# Shaping a nanobody against a DUF2922 protein

The starting design is a nanobody that sits against a largely hydrophobic patch on its target, a DUF2922 domain-containing protein from Lactobacillaceae.

Target sequence: MKQLDMEFKNEIGKTKHMRLNYASQTLDETTIKTAMQTIADLKMFELEAVNPYATPIKAQYIERTVTPIFGGETESEPKAKIAE

Starting nanobody: QVQLVESGGALVQPGGSLRLSCAASGFTYSNYYVRWYRQAPGKEREWVAGILSLIDLKSYEDSVKGRFTISRDDARNTVYLQMNSLKPEDTAVYYCAKYEIYGPGRYDEYWGQGTQVTVSS

In silico complex, binder last:
Amino acid sequence: MKQLDMEFKNEIGKTKHMRLNYASQTLDETTIKTAMQTIADLKMFELEAVNPYATPIKAQYIERTVTPIFGGETESEPKAKIAE
Amino acid sequence: QVQLVESGGALVQPGGSLRLSCAASGFTYSNYYVRWYRQAPGKEREWVAGILSLIDLKSYEDSVKGRFTISRDDARNTVYLQMNSLKPEDTAVYYCAKYEIYGPGRYDEYWGQGTQVTVSS
Repeated sequence: MKQLDMEFKNEIGKTKHMRLNYASQTLDETTIKTAMQTIADLKMFELEAVNPYATPIKAQYIERTVTPIFGGETESEPKAKIAE
Repeated sequence: QVQLVESGGALVQPGGSLRLSCAASGFTYSNYYVRWYRQAPGKEREWVAGILSLIDLKSYEDSVKGRFTISRDDARNTVYLQMNSLKPEDTAVYYCAKYEIYGPGRYDEYWGQGTQVTVSS
């Protein structure tokens, strides 16, 4: 289960993140870009005339994995440690 | 040629509940943003709640958080606004607007005619 993390700059250039715990795990680049641009353009979350999500910057899925080093069974699987 | 029809507006007592519907007919596109607005007599139209289908993202204006819930039924091309704990200040004509999204910065905008909600003390 991966969290969708969307990074924006607000109207004064400060970095802001919107993170979704229950997002679809198979969103493609075009869908995410379109969603982020819509959030920015339609000012879905504007507060006191400031849009905290003014400029889409990047998006990523975040997943925590535990790779055993010691105290477990011997590993023989391939390179499951892509992020290592 | 998309038409939006709001329904469910009624006269209710303070503390009551209503569910508004925003039903789309004609050809509809699966990538959309639907926003509920409301306008009381003599006041500016204000947004209330919205749902972005692309990532199932919901948003609410502060005064309705915890009382109103936006939801969708894509099989019926309908977006709902469940309104609980209604107050006299919620009295307004409620409109839905649908933005059918074709890409970044590319959308068509549709509006319904509105449904009257009256909360009488």

Numbering runs sequentially along each chain, without an antibody scheme. In the binder's CDR2, L52, L54, I55 and L57 cover target helix residues T31, T34, A35 and I39, strand residues M6, M18 and L20, and loop residues L27, M44 and F45. Binder Y33 in CDR1 meets target L42 and M44, while CDR3 lies along the target helix from T34 to L42.

All structures and outcomes here are computed, by modelling each complex and evaluating its interface, and none is measured. Each design makes replacements in the reference, the best binder so far.

## 1. D108N

D108 in CDR3 has no steady contact with the target. Can removing its charge matter?

Prediction: The design ranks higher and becomes the reference. N108 makes no steady contact either, but binder R35 now touches target M44 and hydrogen-bonds to its backbone. Binder Y107 gains target T38, while I55 loses target L20. The benefit appears to be indirect.

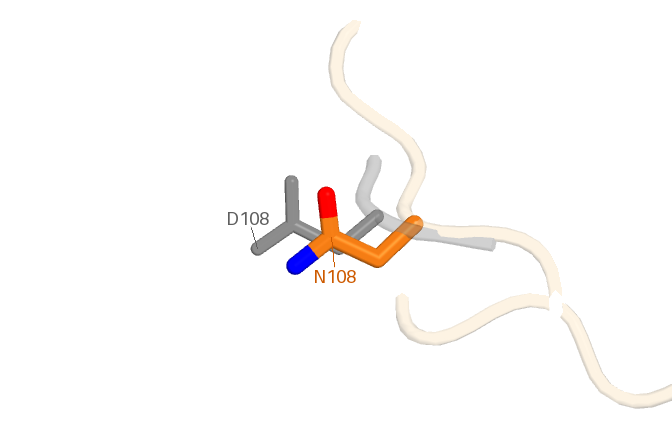
D108N, with the old side chain gray and the new one orange; target residues, blue in close-ups, are too distant to appear here. In every panel, a dashed line is a polar contact in that particular model; the discussion ignores those that don't recur across predictions.

## 2. K58P

K58 in CDR2 only grazes target M44 and F45. What does proline do here?

Prediction: K58P is favored by the calculation and is carried forward. P58 grazes the same pair, and binder R35 stops packing against target M44. The contacts show no gain, but proline may restrain the backbone beside binder L57.

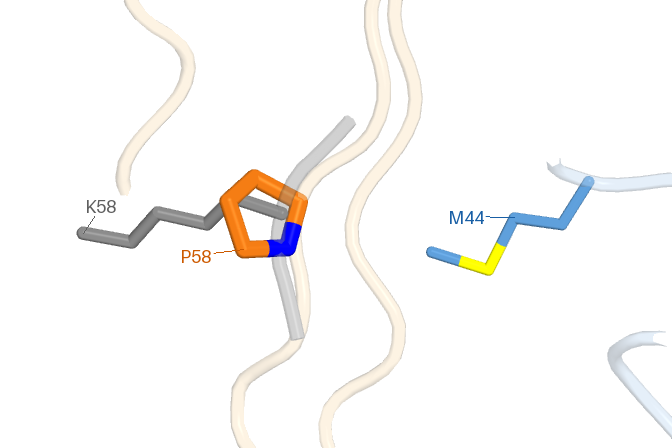
K58P beside target M44.

## 3. L57N

L57 nestles among target M18, L20, I39, M44 and F45. How does a polar side chain of similar size fare?

Prediction: L57N is expected to reduce affinity greatly, and the binder can no longer be placed reliably. An amide among these nonpolar groups would probably shed water without finding hydrogen-bond partners.

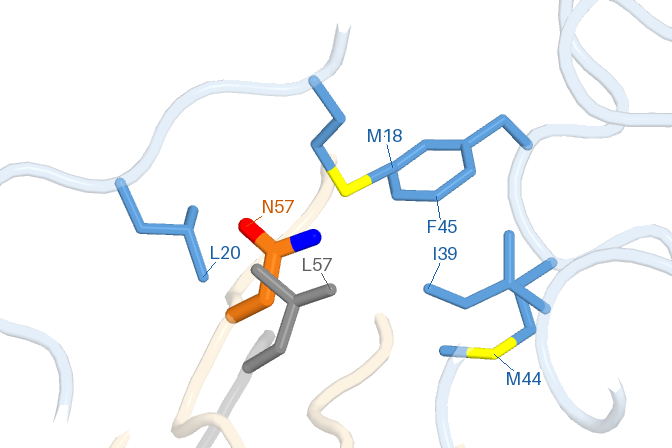
L57N with target M18, L20, I39, M44 and F45.

## 4. I55F+P104Y+Y107F

I55 touches target M6, L27 and A35, and P104 meets target Q37. Y107 rests on target T38, D41 and L42, hydrogen-bonding to D41. What follows from these aromatic replacements?

Prediction: The design ranks far lower, with no dependable binding geometry. Crowding by the added rings or loss of the Y107 hydroxyl could be responsible, but the effects cannot be separated.

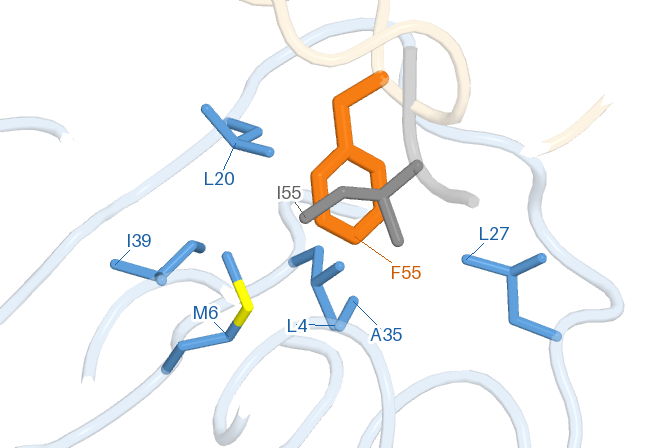
I55F amid target L4, M6, L20, L27, A35 and I39.

## 5. V34I

Binder V34 in CDR1 makes no lasting target contact. Does one extra carbon register?

Prediction: V34I underperforms in silico. Isoleucine also stays off the target, yet binder L57 and S59 stop packing against target M44. Extra bulk within the nanobody may shift its binding face.

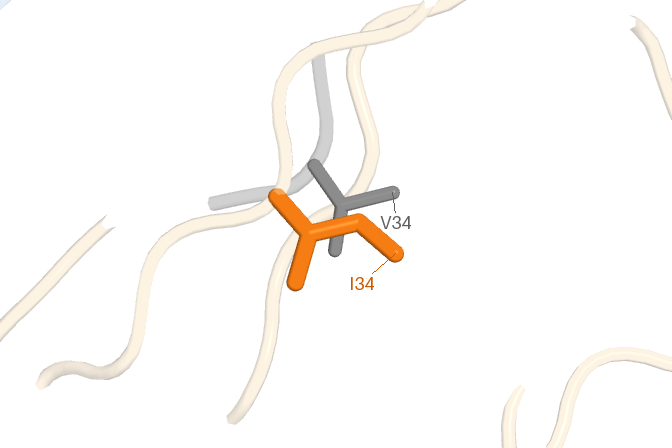
V34I, with no target residue near enough to draw.

## 6. Y33L

Y33 lies against target L42 and M44. What happens when leucine takes the ring's place?

Prediction: The replacement is predicted to be neutral, and the reference keeps Y33. L33 reaches both residues, although binder S59 loses its hydrogen bond to the target M44 backbone. Nonpolar contact here apparently needs no ring.

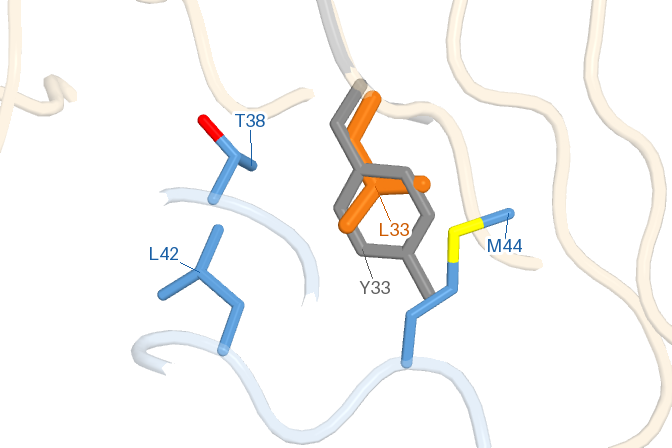
Y33L near target T38, L42 and M44.

## 7. G103S

G103 in CDR3 brushes target T34. What does a small polar side chain change?

Prediction: The design ranks about level with the reference and is not kept. S103 brushes the same threonine, suggesting that serine fits at this edge but adds little.

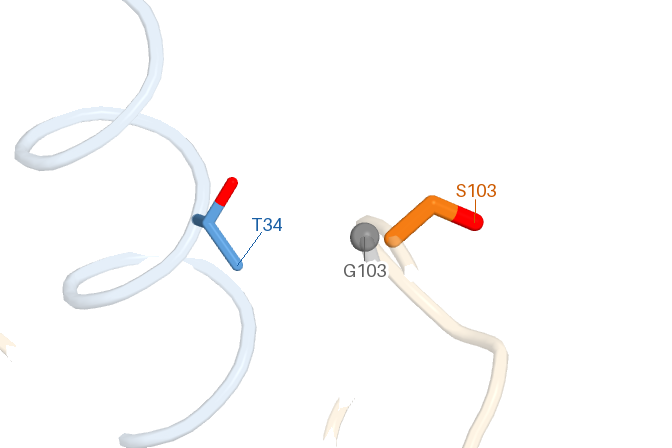
G103S next to target T34.

## 8. R35M+L52V+Y107N

Binder R35 hydrogen-bonds to the backbone of target K43 and M44, and L52 covers target A35, T38, I39 and M44. Y107 engages target T38, D41 and L42. How do smaller side chains compare?

Prediction: They are strongly disfavored by the calculation, and the complex becomes uncertain. Methionine cannot donate arginine's hydrogen bonds, and valine and asparagine have less reach than their predecessors. Any of these may contribute.

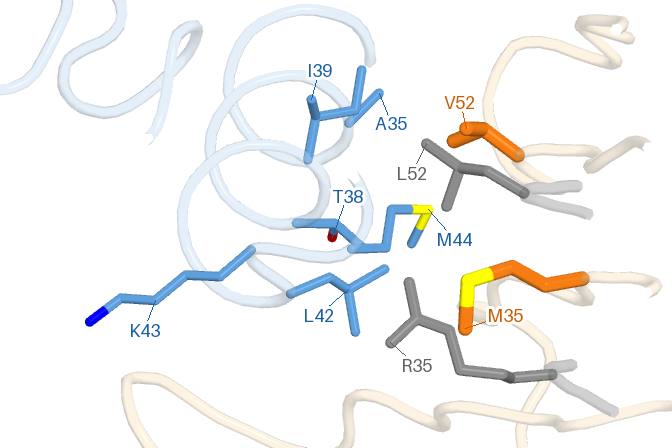
L52V and R35M with target A35, T38, I39, L42, K43 and M44.

## 9. L54I+S59T+G105V

L54 rests on target T31, T34 and A35. S59 touches target M44 and F45, bonding to the M44 backbone, and G105 skims target Q37 and D41. What if all three become beta-branched?

Prediction: The combination is predicted to be highly deleterious and gives no trustworthy placement. Branching next to the backbone may distort the loops, though no single replacement can be blamed.

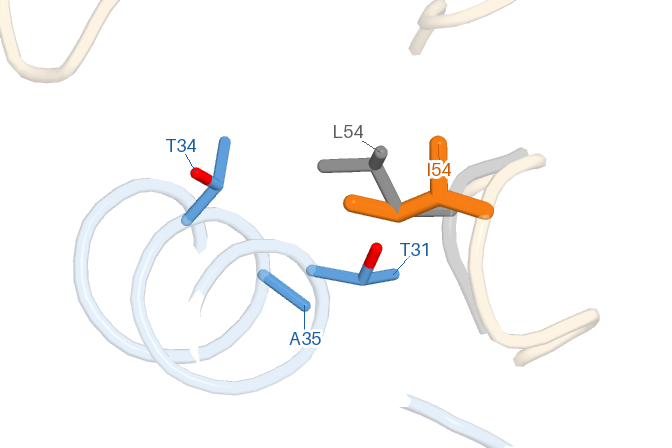
L54I beside target T31, T34 and A35.

## 10. Y29S+P58I+N108D

Y29 and N108 lack steady target contacts, and P58 only grazes target M44 and F45. What comes of changing these peripheral positions?

Prediction: The design ranks lower. None of the new residues holds a target contact, and binder S59 loses its packing and hydrogen bond with target M44. Removing two earlier gains is a plausible cause, with the role of Y29S unknown.

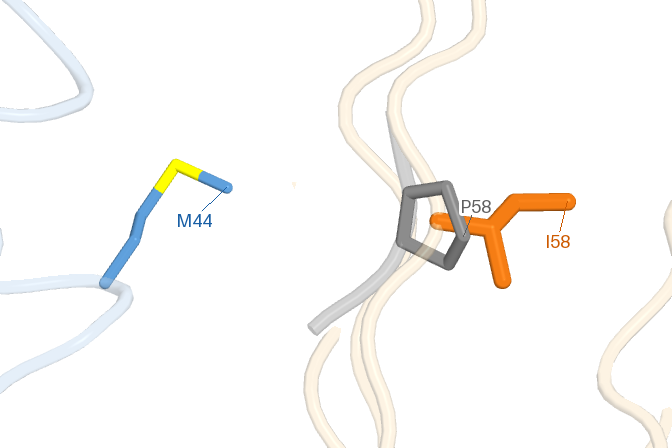
P58I near target M44.

## 11. Y33M+L54I+Y99M

Y33 and Y99 share target L42, Y33 also meets target M44, and L54 covers target T31, T34 and A35. How do two methionines and an isoleucine perform?

Prediction: They underperform severely in silico, leaving the binding mode unresolved. Flexible methionines may enclose target L42 poorly. L54I has now appeared in two steep declines, but never alone.

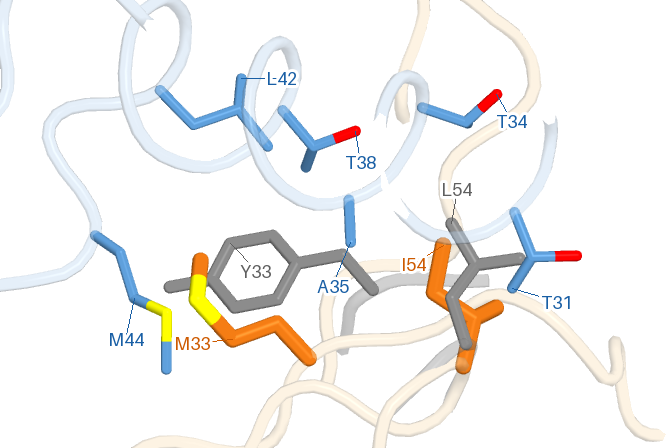
L54I and Y33M with target T31, T34, A35, T38, L42 and M44.

## 12. I55L+L57V+P104L

I55 contacts target M6, L27 and A35, L57 spans target M18, L20, I39, M44 and F45, and P104 meets target Q37. What if their shapes change but all stay nonpolar?

Prediction: This is expected to reduce affinity sharply. L55 trades target L27 for L20, L104 keeps target Q37, and V57 retains only target L20 and F45. Binder L54, S59 and Y107 lose packing against target T31, M44 and L42, respectively. Valine may be too short for its pocket, though it is not tested alone.

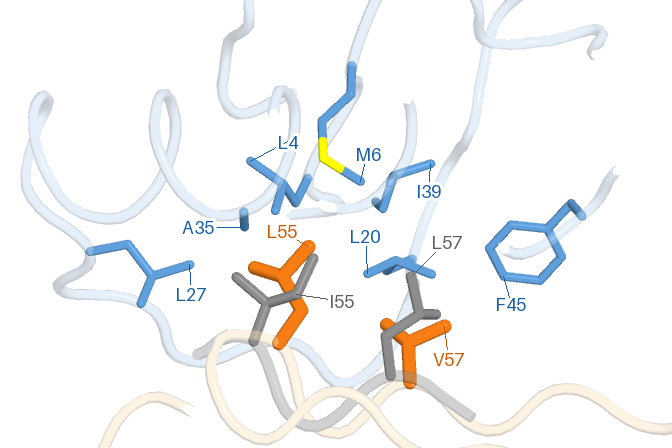
I55L and L57V among target L4, M6, L20, L27, A35, I39 and F45.

## 13. I55V+L57F+Y99F

I55 and L57 fill the patch running from target M6 to F45, and Y99 leans on target L42. What if the first shrinks, the second grows and the third loses its hydroxyl?

Prediction: The design falls far down the ranking, and no convincing complex emerges. Phenylalanine may overfill the space that suits binder L57, but the accompanying replacements leave this open.

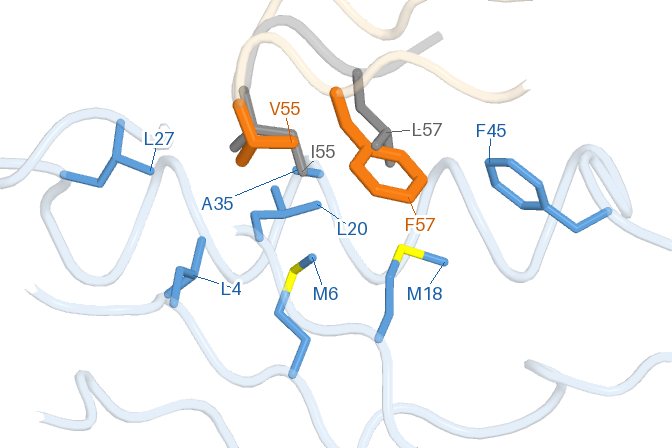
I55V and L57F with target L4, M6, M18, L20, L27, A35 and F45.

## 14. Y33T+G105Y+Y107I

Y33 touches target L42 and M44, and G105 skims target Q37 and D41. Y107 covers target T38, D41 and L42, bonding to D41. What happens when two tyrosines go and another appears?

Prediction: The calculation strongly disfavors the design. Binder T33 keeps both partners, but Y105 finds no steady one and I107 merely grazes target L42. Binder I101 gains target L42, while L57 loses target M44, and R35 and S59 lose their bonds to target K43 and M44, respectively. The new tyrosine apparently cannot stand in for Y107.

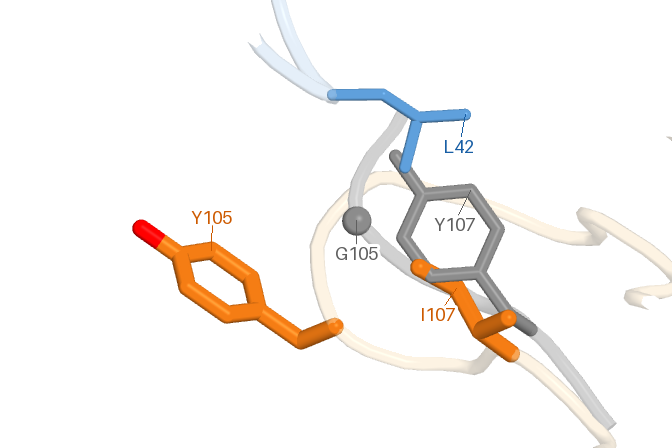
Y107I and G105Y near target L42, with the old binder laid onto the new pose.

## 15. R35W

Binder R35 hydrogen-bonds to the target backbone at K43 and M44. How does tryptophan fare beside this loop?

Prediction: R35W is predicted to be strongly deleterious, and the binder's position becomes uncertain. A rigid, bulky indole probably cannot reach backbone carbonyls as flexible arginine does with its several donors.

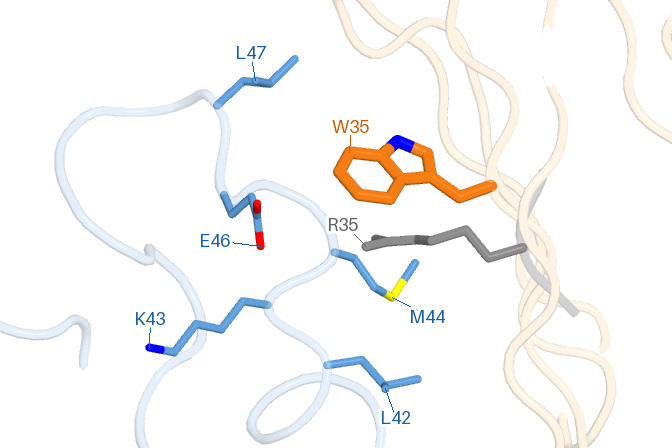
R35W with target L42, K43, M44, E46 and L47.

## 16. G50V+Y99V+P104Y

G50 lightly touches target M44, Y99 contacts target L42, and P104 meets target Q37. What does redistributing their bulk do?

Prediction: The design ranks much lower and has no reliable docked arrangement. Valine might crowd binder position 50 or leave a gap at 99, but there are no contacts to confirm either.

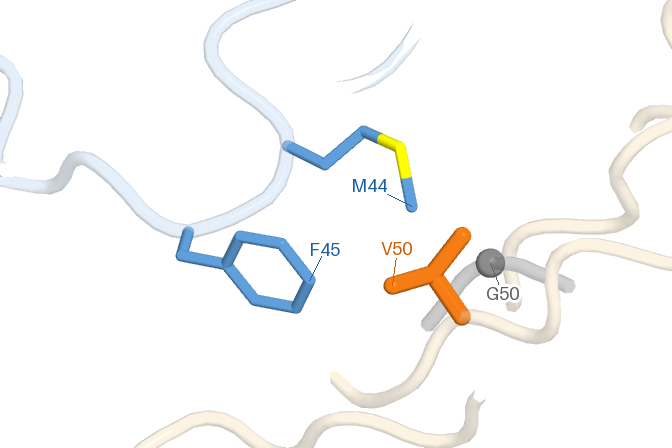
G50V beside target M44 and F45.

## 17. L52F

L52 sits against target A35, T38, I39 and M44. What does a phenyl ring do here?

Prediction: L52F is expected to leave affinity about unchanged and is not adopted. F52 keeps the same partners, while binder I55 loses target M6 and L27, and R35 loses its bond to target K43. Any benefit of the larger surface may be offset by these losses.

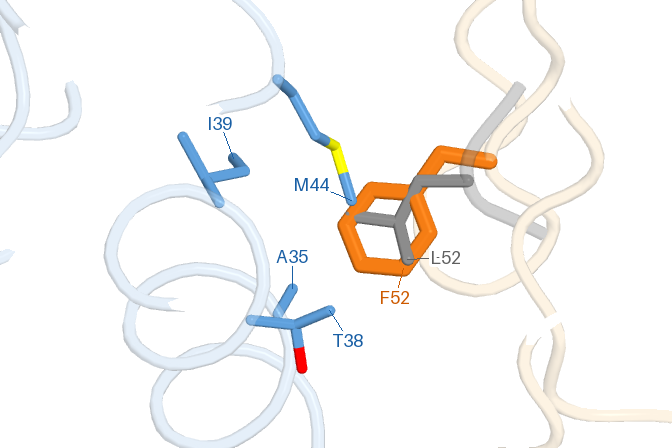
L52F against target A35, T38, I39 and M44.

## 18. L54M

L54 lies on the target helix at T31, T34 and A35. How does an unbranched side chain compare?

Prediction: L54M is disfavored by the calculation. M54 holds the same contacts, but binder L57 and S59 no longer pack against target M44. Leucine's particular shape may help seat the rest of CDR2.

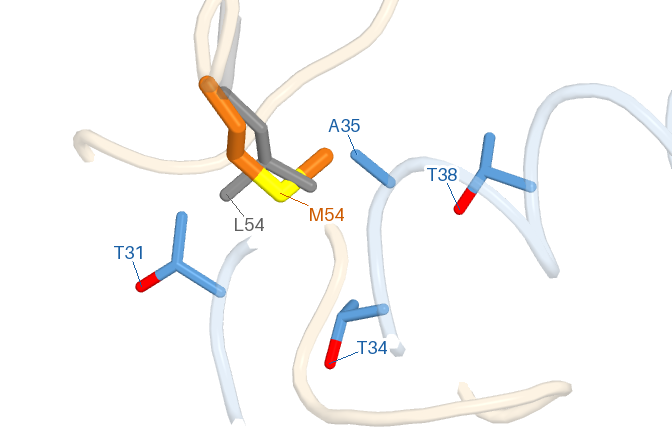
L54M along target T31, T34, A35 and T38.

## 19. Y33L+G103S+E109L

Y33 meets target L42 and M44, G103 brushes target T34, and E109 has no steady target contact. What results from replacing them together?

Prediction: The design outperforms the reference in silico and replaces it. L33 keeps both partners, S103 and L109 have no steady ones, and binder S59 loses its packing and bond with target M44. These contacts do not explain the gain. Since Y33L and G103S are each neutral alone, E109L or an interplay among the replacements probably matters.

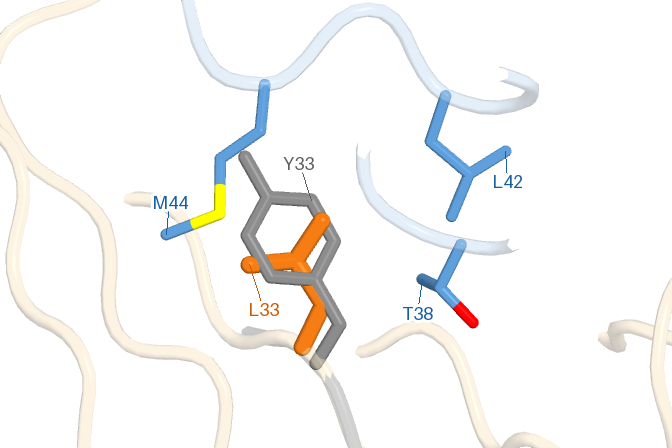
Y33L with target T38, L42 and M44.

## What the predictions favor

The best design overall is Y33L+K58P+G103S+D108N+E109L. It ranks far above the start, and its interface is predicted with moderate confidence.

Final nanobody: QVQLVESGGALVQPGGSLRLSCAASGFTYSNYLVRWYRQAPGKEREWVAGILSLIDLPSYEDSVKGRFTISRDDARNTVYLQMNSLKPEDTAVYYCAKYEIYSPGRYNLYWGQGTQVTVSS

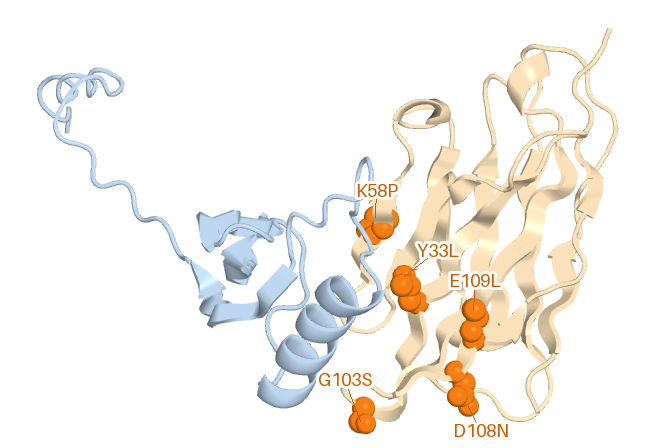
The final complex, with the target pale blue, the binder pale orange and side chains that differ from the start as orange spheres.

The predictions favor a closely fitted hydrophobic CDR2. Binder L57 bridges the target's strand and its M44–F45 loop, I55 reaches target M6 and L27, and L54 rests on the helix. Binder position 52 accepts leucine or phenylalanine, and position 33 takes leucine or tyrosine, joining Y99 around target L42.

Two hydrogen-bond donors flank this core. Binder R35 addresses the target backbone, at L42 in the final model, while Y107 combines packing on the helix with a bond to target D41. The bond from binder S59 to target M44 appears dispensable.

The calculations argue against asparagine at binder position 57, tryptophan at 35, methionine at 54 and isoleucine at 34, and against reshaping several contact residues at once. They favor preserving the core and its two donors while seeking gains at positions with little direct contact, such as 58, 108 and possibly 109.